The binder covers a patch of its target made mostly of loops, with short pieces of helix and strand alongside. Lysines and arginines make much of the patch positively charged. An aspartate adds a negative spot, and between the charges lie threonines, glycines and a few greasy side chains. The target is restriction endonuclease subunit S from Thiolapillus sp., possibly only one domain of it. In type I restriction systems, this subunit recognizes the DNA sequence.

The binder is a 66-residue minibinder that meets the patch with its first two helices and the loop between them. Nothing here is measured: the structures are modelled, and each verdict on binding comes from a computed estimate of the interface. Whether any of these designs really binds is unknown.

Target sequence: MPRLRFPEFREAGAWEEKKIEDYFSVRSSKRVLQKDWKTHGVPFYRTRELVSLYNNEPFSSEIFISEELFSEIAKKYGFPSEGDFLVSGVGTLGICYQVKAKDKFYFKDGNVLWYKQNGGIVSSFFYYCFHSDQIQNQILGQASISTVGTYTIQNAKVTKFLCPTVEKEQQKIAHCLSSLDEVIGLQAKKVQALKQHKKGLMQQLFP

Starting binder, the first working design: SEEYEELKREAREEIKELVAYGLDFDKIMLLAREDIEMNGVPGYSIEEFIKVVEEMARELLAEAAQ

Modelled complex:
Amino acid sequence: MPRLRFPEFREAGAWEEKKIEDYFSVRSSKRVLQKDWKTHGVPFYRTRELVSLYNNEPFSSEIFISEELFSEIAKKYGFPSEGDFLVSGVGTLGICYQVKAKDKFYFKDGNVLWYKQNGGIVSSFFYYCFHSDQIQNQILGQASISTVGTYTIQNAKVTKFLCPTVEKEQQKIAHCLSSLDEVIGLQAKKVQALKQHKKGLMQQLFP
Amino acid sequence: SEEYEELKREAREEIKELVAYGLDFDKIMLLAREDIEMNGVPGYSIEEFIKVVEEMARELLAEAAQ
Repeated sequence: MPRLRFPEFREAGAWEEKKIEDYFSVRSSKRVLQKDWKTHGVPFYRTRELVSLYNNEPFSSEIFISEELFSEIAKKYGFPSEGDFLVSGVGTLGICYQVKAKDKFYFKDGNVLWYKQNGGIVSSFFYYCFHSDQIQNQILGQASISTVGTYTIQNAKVTKFLCPTVEKEQQKIAHCLSSLDEVIGLQAKKVQALKQHKKGLMQQLFP
Repeated sequence: SEEYEELKREAREEIKELVAYGLDFDKIMLLAREDIEMNGVPGYSIEEFIKVVEEMARELLAEAAQ
């Protein structure tokens, strides 16, 4: 049970233990071979693109697939859509990307997990839940002290967490935390602007 | 076929990356088996391809140990 709970949910019952597979189909993408990689078209994400998205950094390089290929894959196998998540399975563990409404992309098989939403959980709430210690410790606990860890589809399916079952509680938690993230983001932009201004002054004041 | 030979080349490249990450044989094969089972090997035996990937993993791990 959480140590803090909004007053209106005190009588809503205990949070329940859930698994990722209770709310998501965990899968990989349909394989796209390098012969079909293009310099333009529908973005095609690898683990490195996921890391860049997570860190709000530009891509070091970009790969695409044709509109025609994407349409064929999407029709037959589906594609990441709003409310789904991409999750790292190797290398940089414990990161995710929440798919947005206007996103159009496909992704490389193997090292990136796709959490396809089955319903029953608010995706914005799950974003914060994913970053909680209860989930993070399981993802990072797959790594041994002496070796690099992996986070497989099977590991993800059985990852457990306590979850409020009332949708309005999930929504309120997500709204609270996203409002804080928005303020944090605005402050970070102000700090960056001041740093750039200071850098400019230094360049103009000193020869 | 051309597609099968390309699949082998890509698998070797991917295993090489996993070796560079420091993954051991068991973890490499766990990831590879998952991907092969999910995507298949069109027109070829999954079991035969897994054995090919096992040999690749052993070769690349042995090379990295030198």

Step 1 makes two swaps in the binder's first helix, p.Glu3Leu and p.Tyr21Ile. Glu3 forms a salt bridge with the target's Lys35, and Tyr21 lies against the target's Gly91. The pair ranks lower, so the working design stays as it is. The model does not place either new side chain reliably. Leucine has no charge to offer Lys35, which may be part of the cost, but the two swaps cannot be separated.

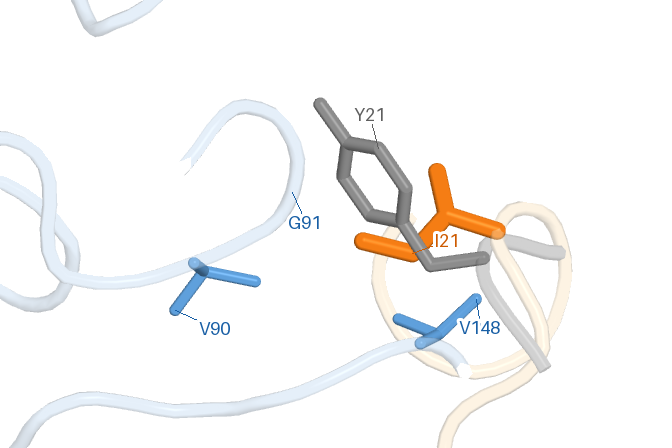
Close-up of p.Tyr21Ile, with the old side chain in gray, the new one in orange, and the target's Val90, Gly91 and Val148 in blue. These views use one predicted model apiece and draw its polar contacts as dashes; the description keeps to bonds found in a majority of the models.

Step 2 returns to Glu3 with p.Glu3Lys and adds p.Leu7Ala, one helical turn further along. Glu3 still pairs with the target's Lys35, while Leu7 rests on the target's Arg31. Predicted affinity is much lower, and neither swap is kept. No dependable position emerges for Lys3 or Ala7. A likely problem is that Lys3 brings positive charge towards Lys35, though the loss of Leu7's bulk could matter too.

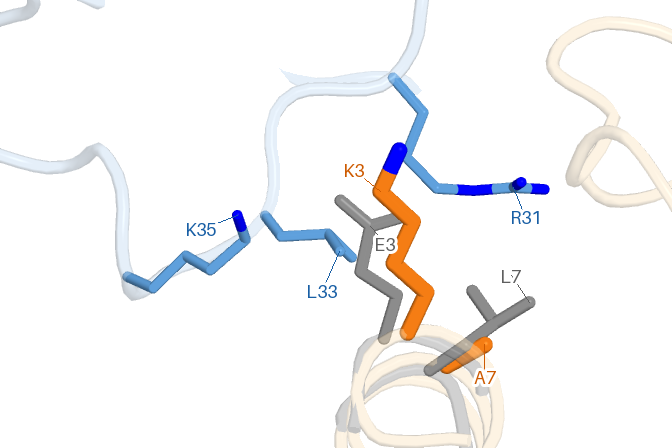
Close-up of p.Leu7Ala and p.Glu3Lys, laid onto the earlier design's pose, with the target's Arg31, Leu33 and Lys35.

Step 3 is a single swap in the loop between the helices, p.Leu23Met. Leu23 touches the target's Val148 and Thr150. The change is computed to be strongly unfavorable, and Leu23 remains. Met23 has no trustworthy placement in the model. Both side chains are greasy, so the difference may lie in methionine's longer, more flexible shape.

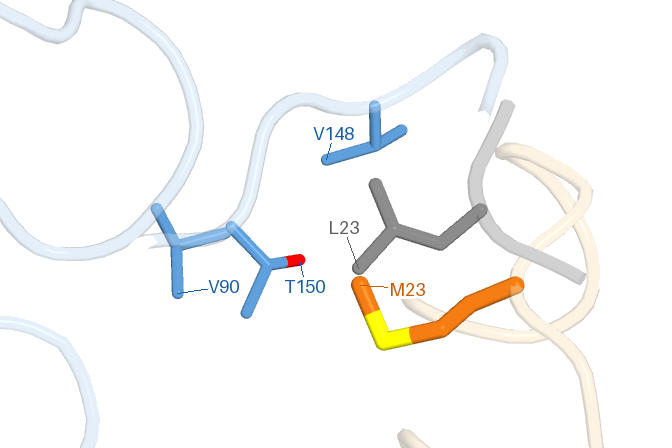
Close-up of p.Leu23Met, with the target's Val90, Val148 and Thr150.

Step 4 moves to the second helix with p.Leu31Val, where Leu31 sits on the target's Thr150. This one comes out ahead in the prediction, and Val31 joins the working design. Val31 keeps Thr150 and also reaches the target's Val90. Nearby, Lys27 gains contact with Gly149 but loses its hydrogen bond to the backbone of Val148, and Asp35 loses its salt bridge with Arg31. The smaller greasy side chain probably suits this spot better, since the design gains despite those polar losses.

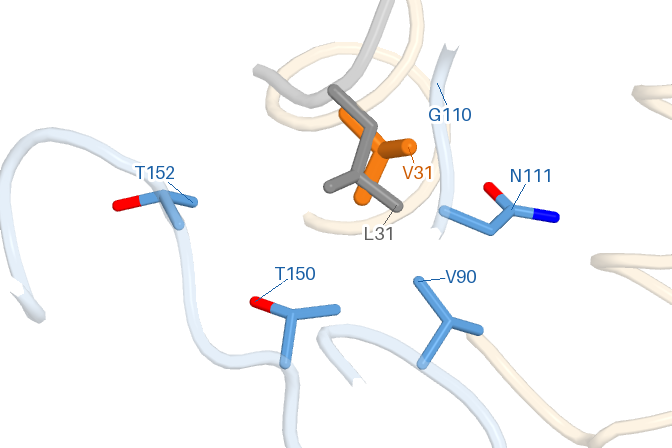
Close-up of p.Leu31Val, with the target's Val90, Gly110, Asn111, Thr150 and Thr152.

Step 5 pairs p.Leu30Glu with p.Asn39Gln, both in the second helix. Leu30 lies against the target's Thr152. Asn39 touches Arg31 and hydrogen-bonds to the backbone of Ser29 and Arg31. Predicted affinity is higher, and both swaps carry forward. Glu30 keeps Thr152 and adds a hydrogen bond to Thr150, while Gln39 holds the contacts Asn39 had. Asp35 regains its salt bridge with Arg31, but Lys27 leaves Gly149 and Gly40's backbone loses its hydrogen bond to Arg31. A polar side chain at 30 plausibly suits the two threonines, yet the gain belongs to the pair.

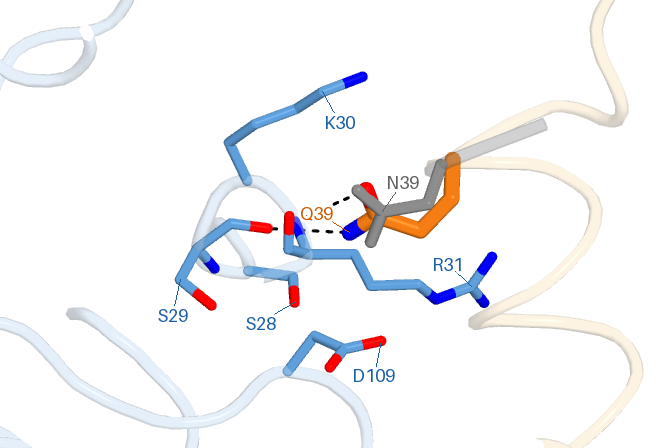
Close-up of p.Asn39Gln, with the target's Ser28, Ser29, Lys30, Arg31 and Asp109.

Step 6 shortens an acid in the first helix, p.Glu14Asp. Glu14 forms a salt bridge with the target's Lys108 but also brings its negative charge close to the target's Asp109. The swap ranks higher, and Asp14 is carried forward. Asp14 keeps the salt bridge, and the crowding with Asp109 is no longer seen. The shorter side chain may ease that repulsion.

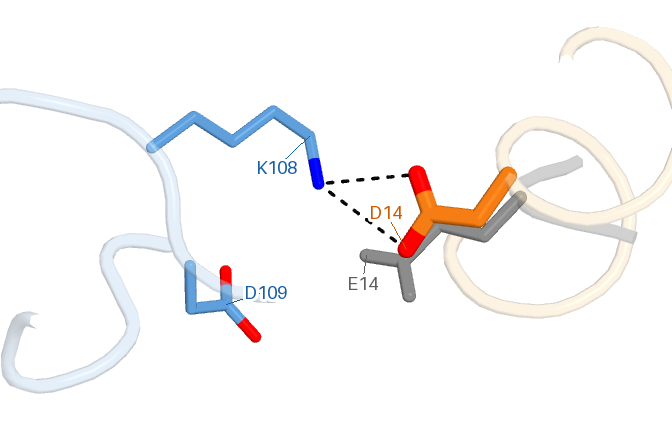
Close-up of p.Glu14Asp, with the target's Lys108 and Asp109.

Step 7 tries p.Met38Asn towards the end of the second helix, where Met38 touches the target's Ser28 and Ile153. The prediction comes out level, and the working design keeps Met38. Asn38 only grazes the same two residues, as might be expected of a smaller, more polar side chain beside an isoleucine.

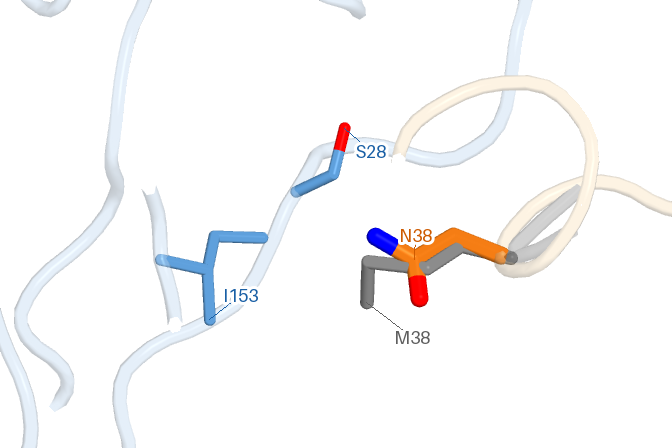
Close-up of p.Met38Asn, with the target's Ser28 and Ile153.

Step 8 combines p.Glu6Met and p.Leu18Ile in the first helix. Glu6 lies on the target's Leu33, and Leu18 on the target's Val90. Together they fall far behind in the prediction, and both are dropped. Yet Met6 touches Lys35 as well as Leu33, and Ile18 stays on Val90. The binder's Leu23 does trade Thr150 for Gly149, but these contacts do not explain so large a drop.

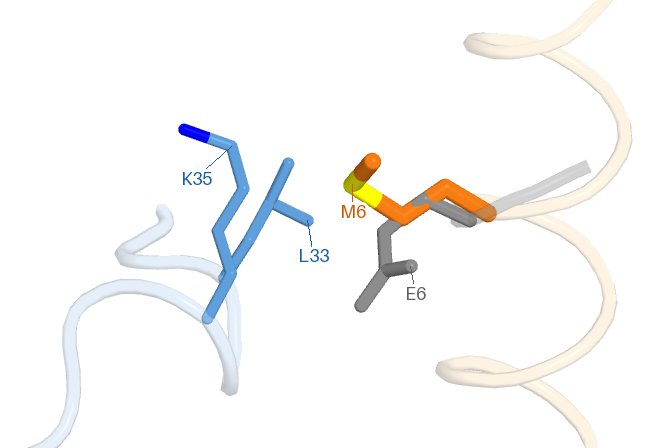
Close-up of p.Glu6Met, with the target's Leu33 and Lys35.

Step 9 joins p.Tyr21Glu to p.Glu34Leu. Tyr21 now rests on the target's Val90 and Gly91. Glu34, in the second helix, touches Thr152 and Ile153 and hydrogen-bonds to the backbone of Ile153 and Gln154. The pair is computed to be highly unfavorable, so the working design is unchanged. Neither new side chain settles convincingly in the model. Leu34 cannot replace Glu34's hydrogen bonds, a probable cost, but Glu21 may share the blame.

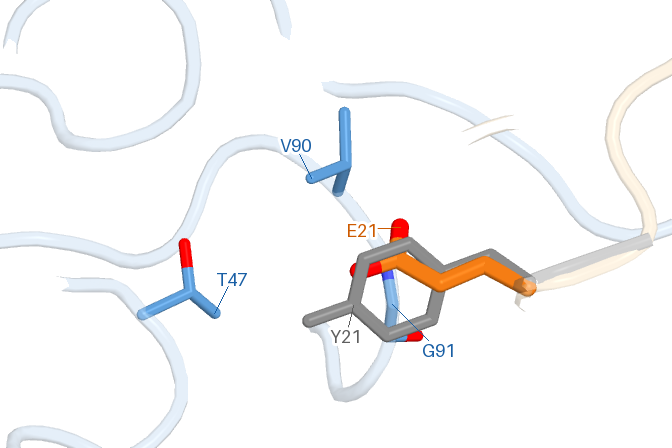
Close-up of p.Tyr21Glu, laid onto the earlier design's pose, with the target's Thr47, Val90 and Gly91.

Step 10 removes a charge while barely altering size: p.Asp14Asn. Asp14 holds its salt bridge with the target's Lys108. The new version ranks about equal, and Asp14 stays. Asn14 makes a hydrogen bond to Lys108 instead, which may be enough to make up for the missing charge.

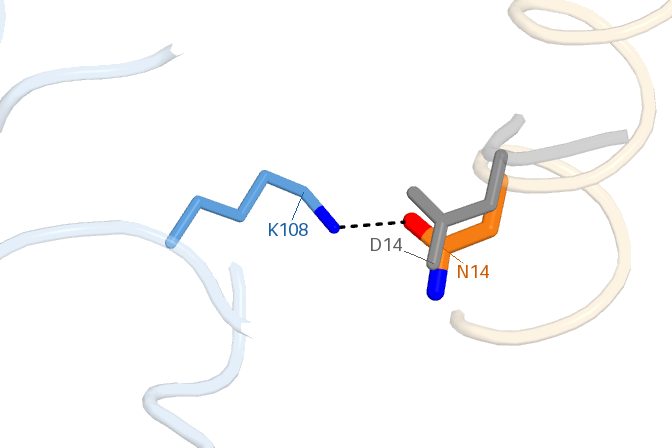
Close-up of p.Asp14Asn, with the target's Lys108.

Step 11 consists of p.Glu17Asn and p.Glu34Trp. Glu17 forms a salt bridge with the target's Arg48, and Glu34 has the same contacts as before. Predicted affinity drops a long way, and both glutamates remain. The model is unsure where Asn17 and Trp34 go. The pair gives up two acids, one of them facing an arginine, and that is a likely cost, though the swaps are not tested apart.

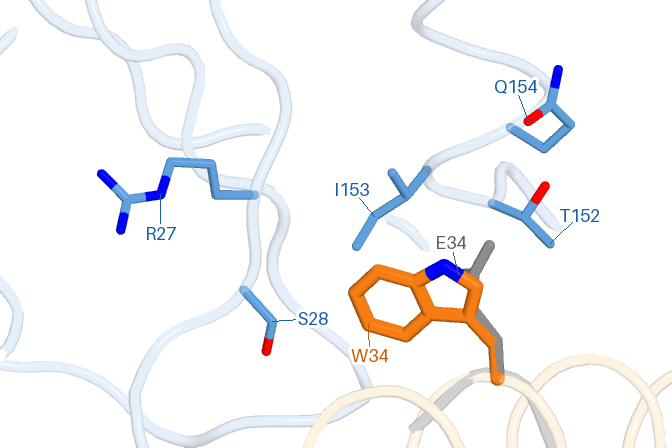
Close-up of p.Glu34Trp, laid onto the earlier design's pose, with the target's Arg27, Ser28, Thr152, Ile153 and Gln154.

Step 12 puts two tyrosines into the second helix, p.Glu30Tyr and p.Gln39Tyr. Glu30 hydrogen-bonds to the target's Thr150 and touches Thr152. Gln39 lies against Lys30 and Arg31 and hydrogen-bonds to the backbone of Ser29 and Arg31. The result ranks far lower, and neither tyrosine is kept. Their positions cannot be read with any certainty. Two bulky rings may be too much for sites that hold slimmer polar side chains.

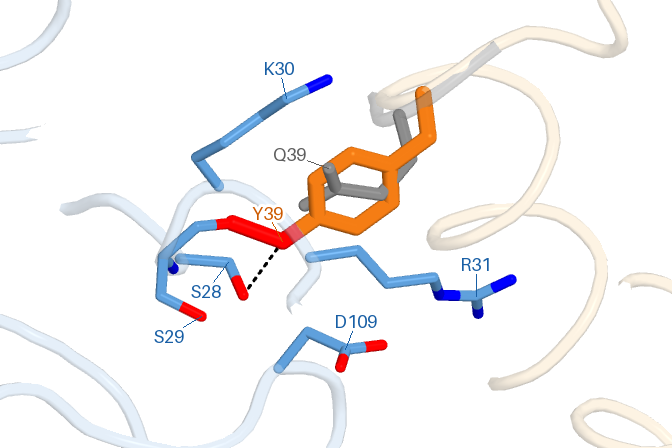
Close-up of p.Gln39Tyr, with the target's Ser28, Ser29, Lys30, Arg31 and Asp109.

Step 13 brings back the longer acid with p.Asp14Glu and repeats p.Glu34Leu. Asp14 pairs with the target's Lys108, while Glu34 holds Thr152, Ile153 and the backbone of Ile153 and Gln154. Far behind in the prediction, the pair is set aside. Again the model offers no clear view of the new side chains. Losing Glu34's hydrogen bonds is a reasonable suspicion, but this pair alone cannot confirm it.

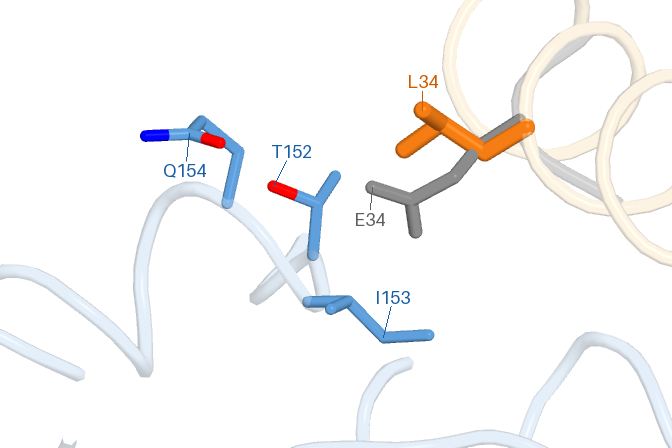
Close-up of p.Glu34Leu, laid onto the earlier design's pose, with the target's Thr152, Ile153 and Gln154.

Step 14 tests position 34 alone, with p.Glu34Tyr. Glu34 still has its contacts with Thr152 and Ile153 and its hydrogen bonds to the backbone of Ile153 and Gln154. Even alone, the swap is computed to be very unfavorable, and Glu34 stays. Tyr34 touches Ile153 but loses Thr152 and both hydrogen bonds, and the binder's Met38 loses Ile153 as well. The lost hydrogen bonds probably weigh heavily.

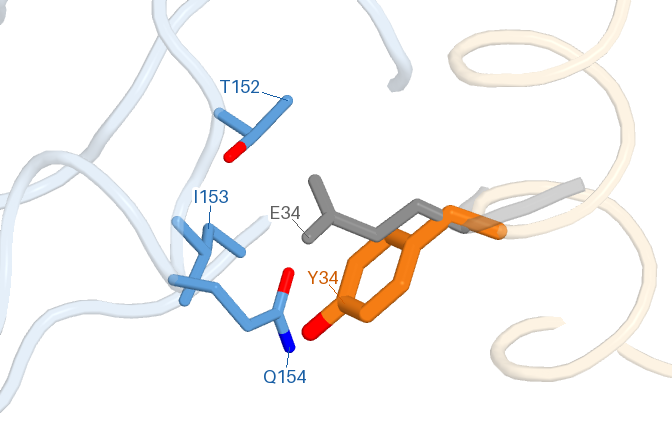
Close-up of p.Glu34Tyr, with the target's Thr152, Ile153 and Gln154.

Step 15 brings together p.Glu10Asp in the first helix and p.Met38Tyr in the second. Glu10 rests on the target's Leu33, and Met38 on Ser28 and Ile153. The pair comes out ahead, and both swaps enter the working design. Asp10 keeps Leu33 and adds a hydrogen bond to the backbone of Gln34. Tyr38 keeps both old contacts, reaches Arg27 and hydrogen-bonds to the backbone of Ser28. Elsewhere, Glu13 now touches Gln34, and Asp35 hydrogen-bonds to the backbone of Gly110. Tyrosine's size and polar group plausibly help, but the two swaps share the credit.

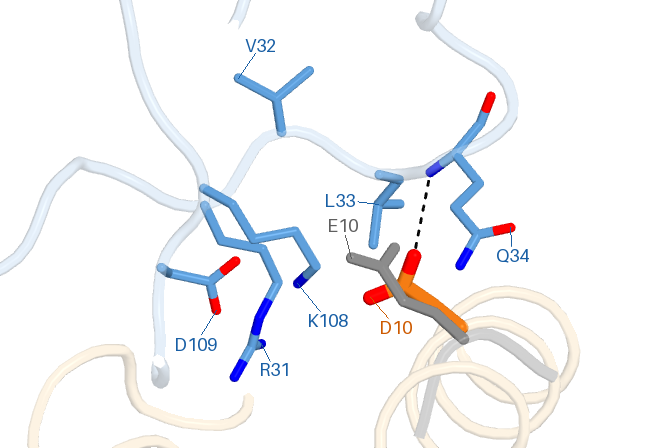
Close-up of p.Glu10Asp, with the target's Arg31, Val32, Leu33, Gln34, Lys108 and Asp109.

Step 16 replaces the new acid with a greasy side chain, p.Asp10Ile. Asp10 touches the target's Leu33 and hydrogen-bonds to the backbone of Gln34. Predicted affinity is lower, and Asp10 stays. Ile10 still touches Leu33 but cannot make that hydrogen bond, a likely part of the loss. Contacts from Glu6 to Lys35, Glu13 to Gln34 and Glu17 to Arg48 also disappear.

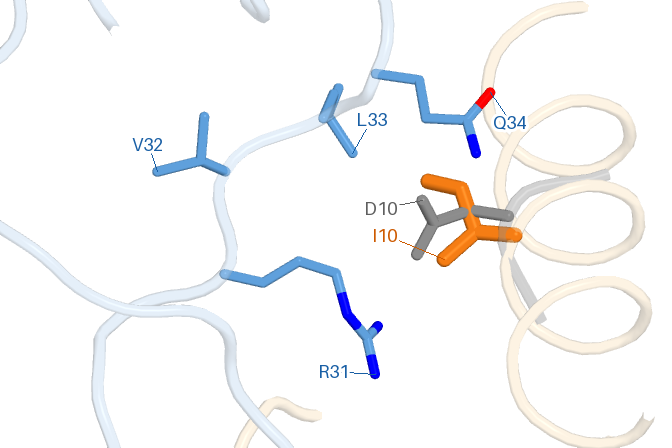
Close-up of p.Asp10Ile, with the target's Arg31, Val32, Leu33 and Gln34.

The best design overall is the one from step 15, carrying Asp10, Asp14, Glu30, Val31, Tyr38 and Gln39. It ranks far higher than the starting binder.

Best design: SEEYEELKRDAREDIKELVAYGLDFDKIMEVAREDIEYQGVPGYSIEEFIKVVEEMARELLAEAAQ

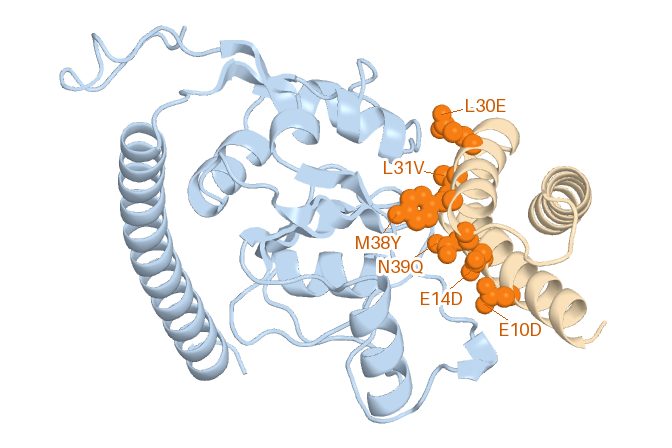
The whole complex, with the target in pale blue, the binder in pale orange, and the side chains that differ from the start shown as orange spheres.

For this target, the predictions favor a first helix lined with acids. Asp10 reaches the backbone of Gln34, Asp14 faces Lys108, and Glu17 faces Arg48. At 14 a short side chain seems to matter more than a full charge, since asparagine ranks level with aspartate. At 10 isoleucine does worse than aspartate. Glu3 and Glu6 are best left alone, though their replacements were only tried in pairs.

The center wants modest greasy side chains: Leu23 rather than methionine, and Val31 rather than leucine, against Val90, Val148 and Thr150. Tyr21 and Leu18 also rest on Val90, but their roles are less certain because every swap there came with another.

On the second helix, Glu34 is the clearest position to protect. Tyrosine fails there in the prediction even alone, and leucine and tryptophan fail in pairs. Glu30 and Gln39 suggest slim polar side chains near the threonines and the backbone of Ser29 and Arg31, while tyrosines at both do badly together. Position 38 is more tolerant: asparagine matches methionine, and tyrosine belongs to a winning pair. What to avoid, then, is positive charge near Lys35, and greasy or bulky side chains where an acid reaches the target's backbone.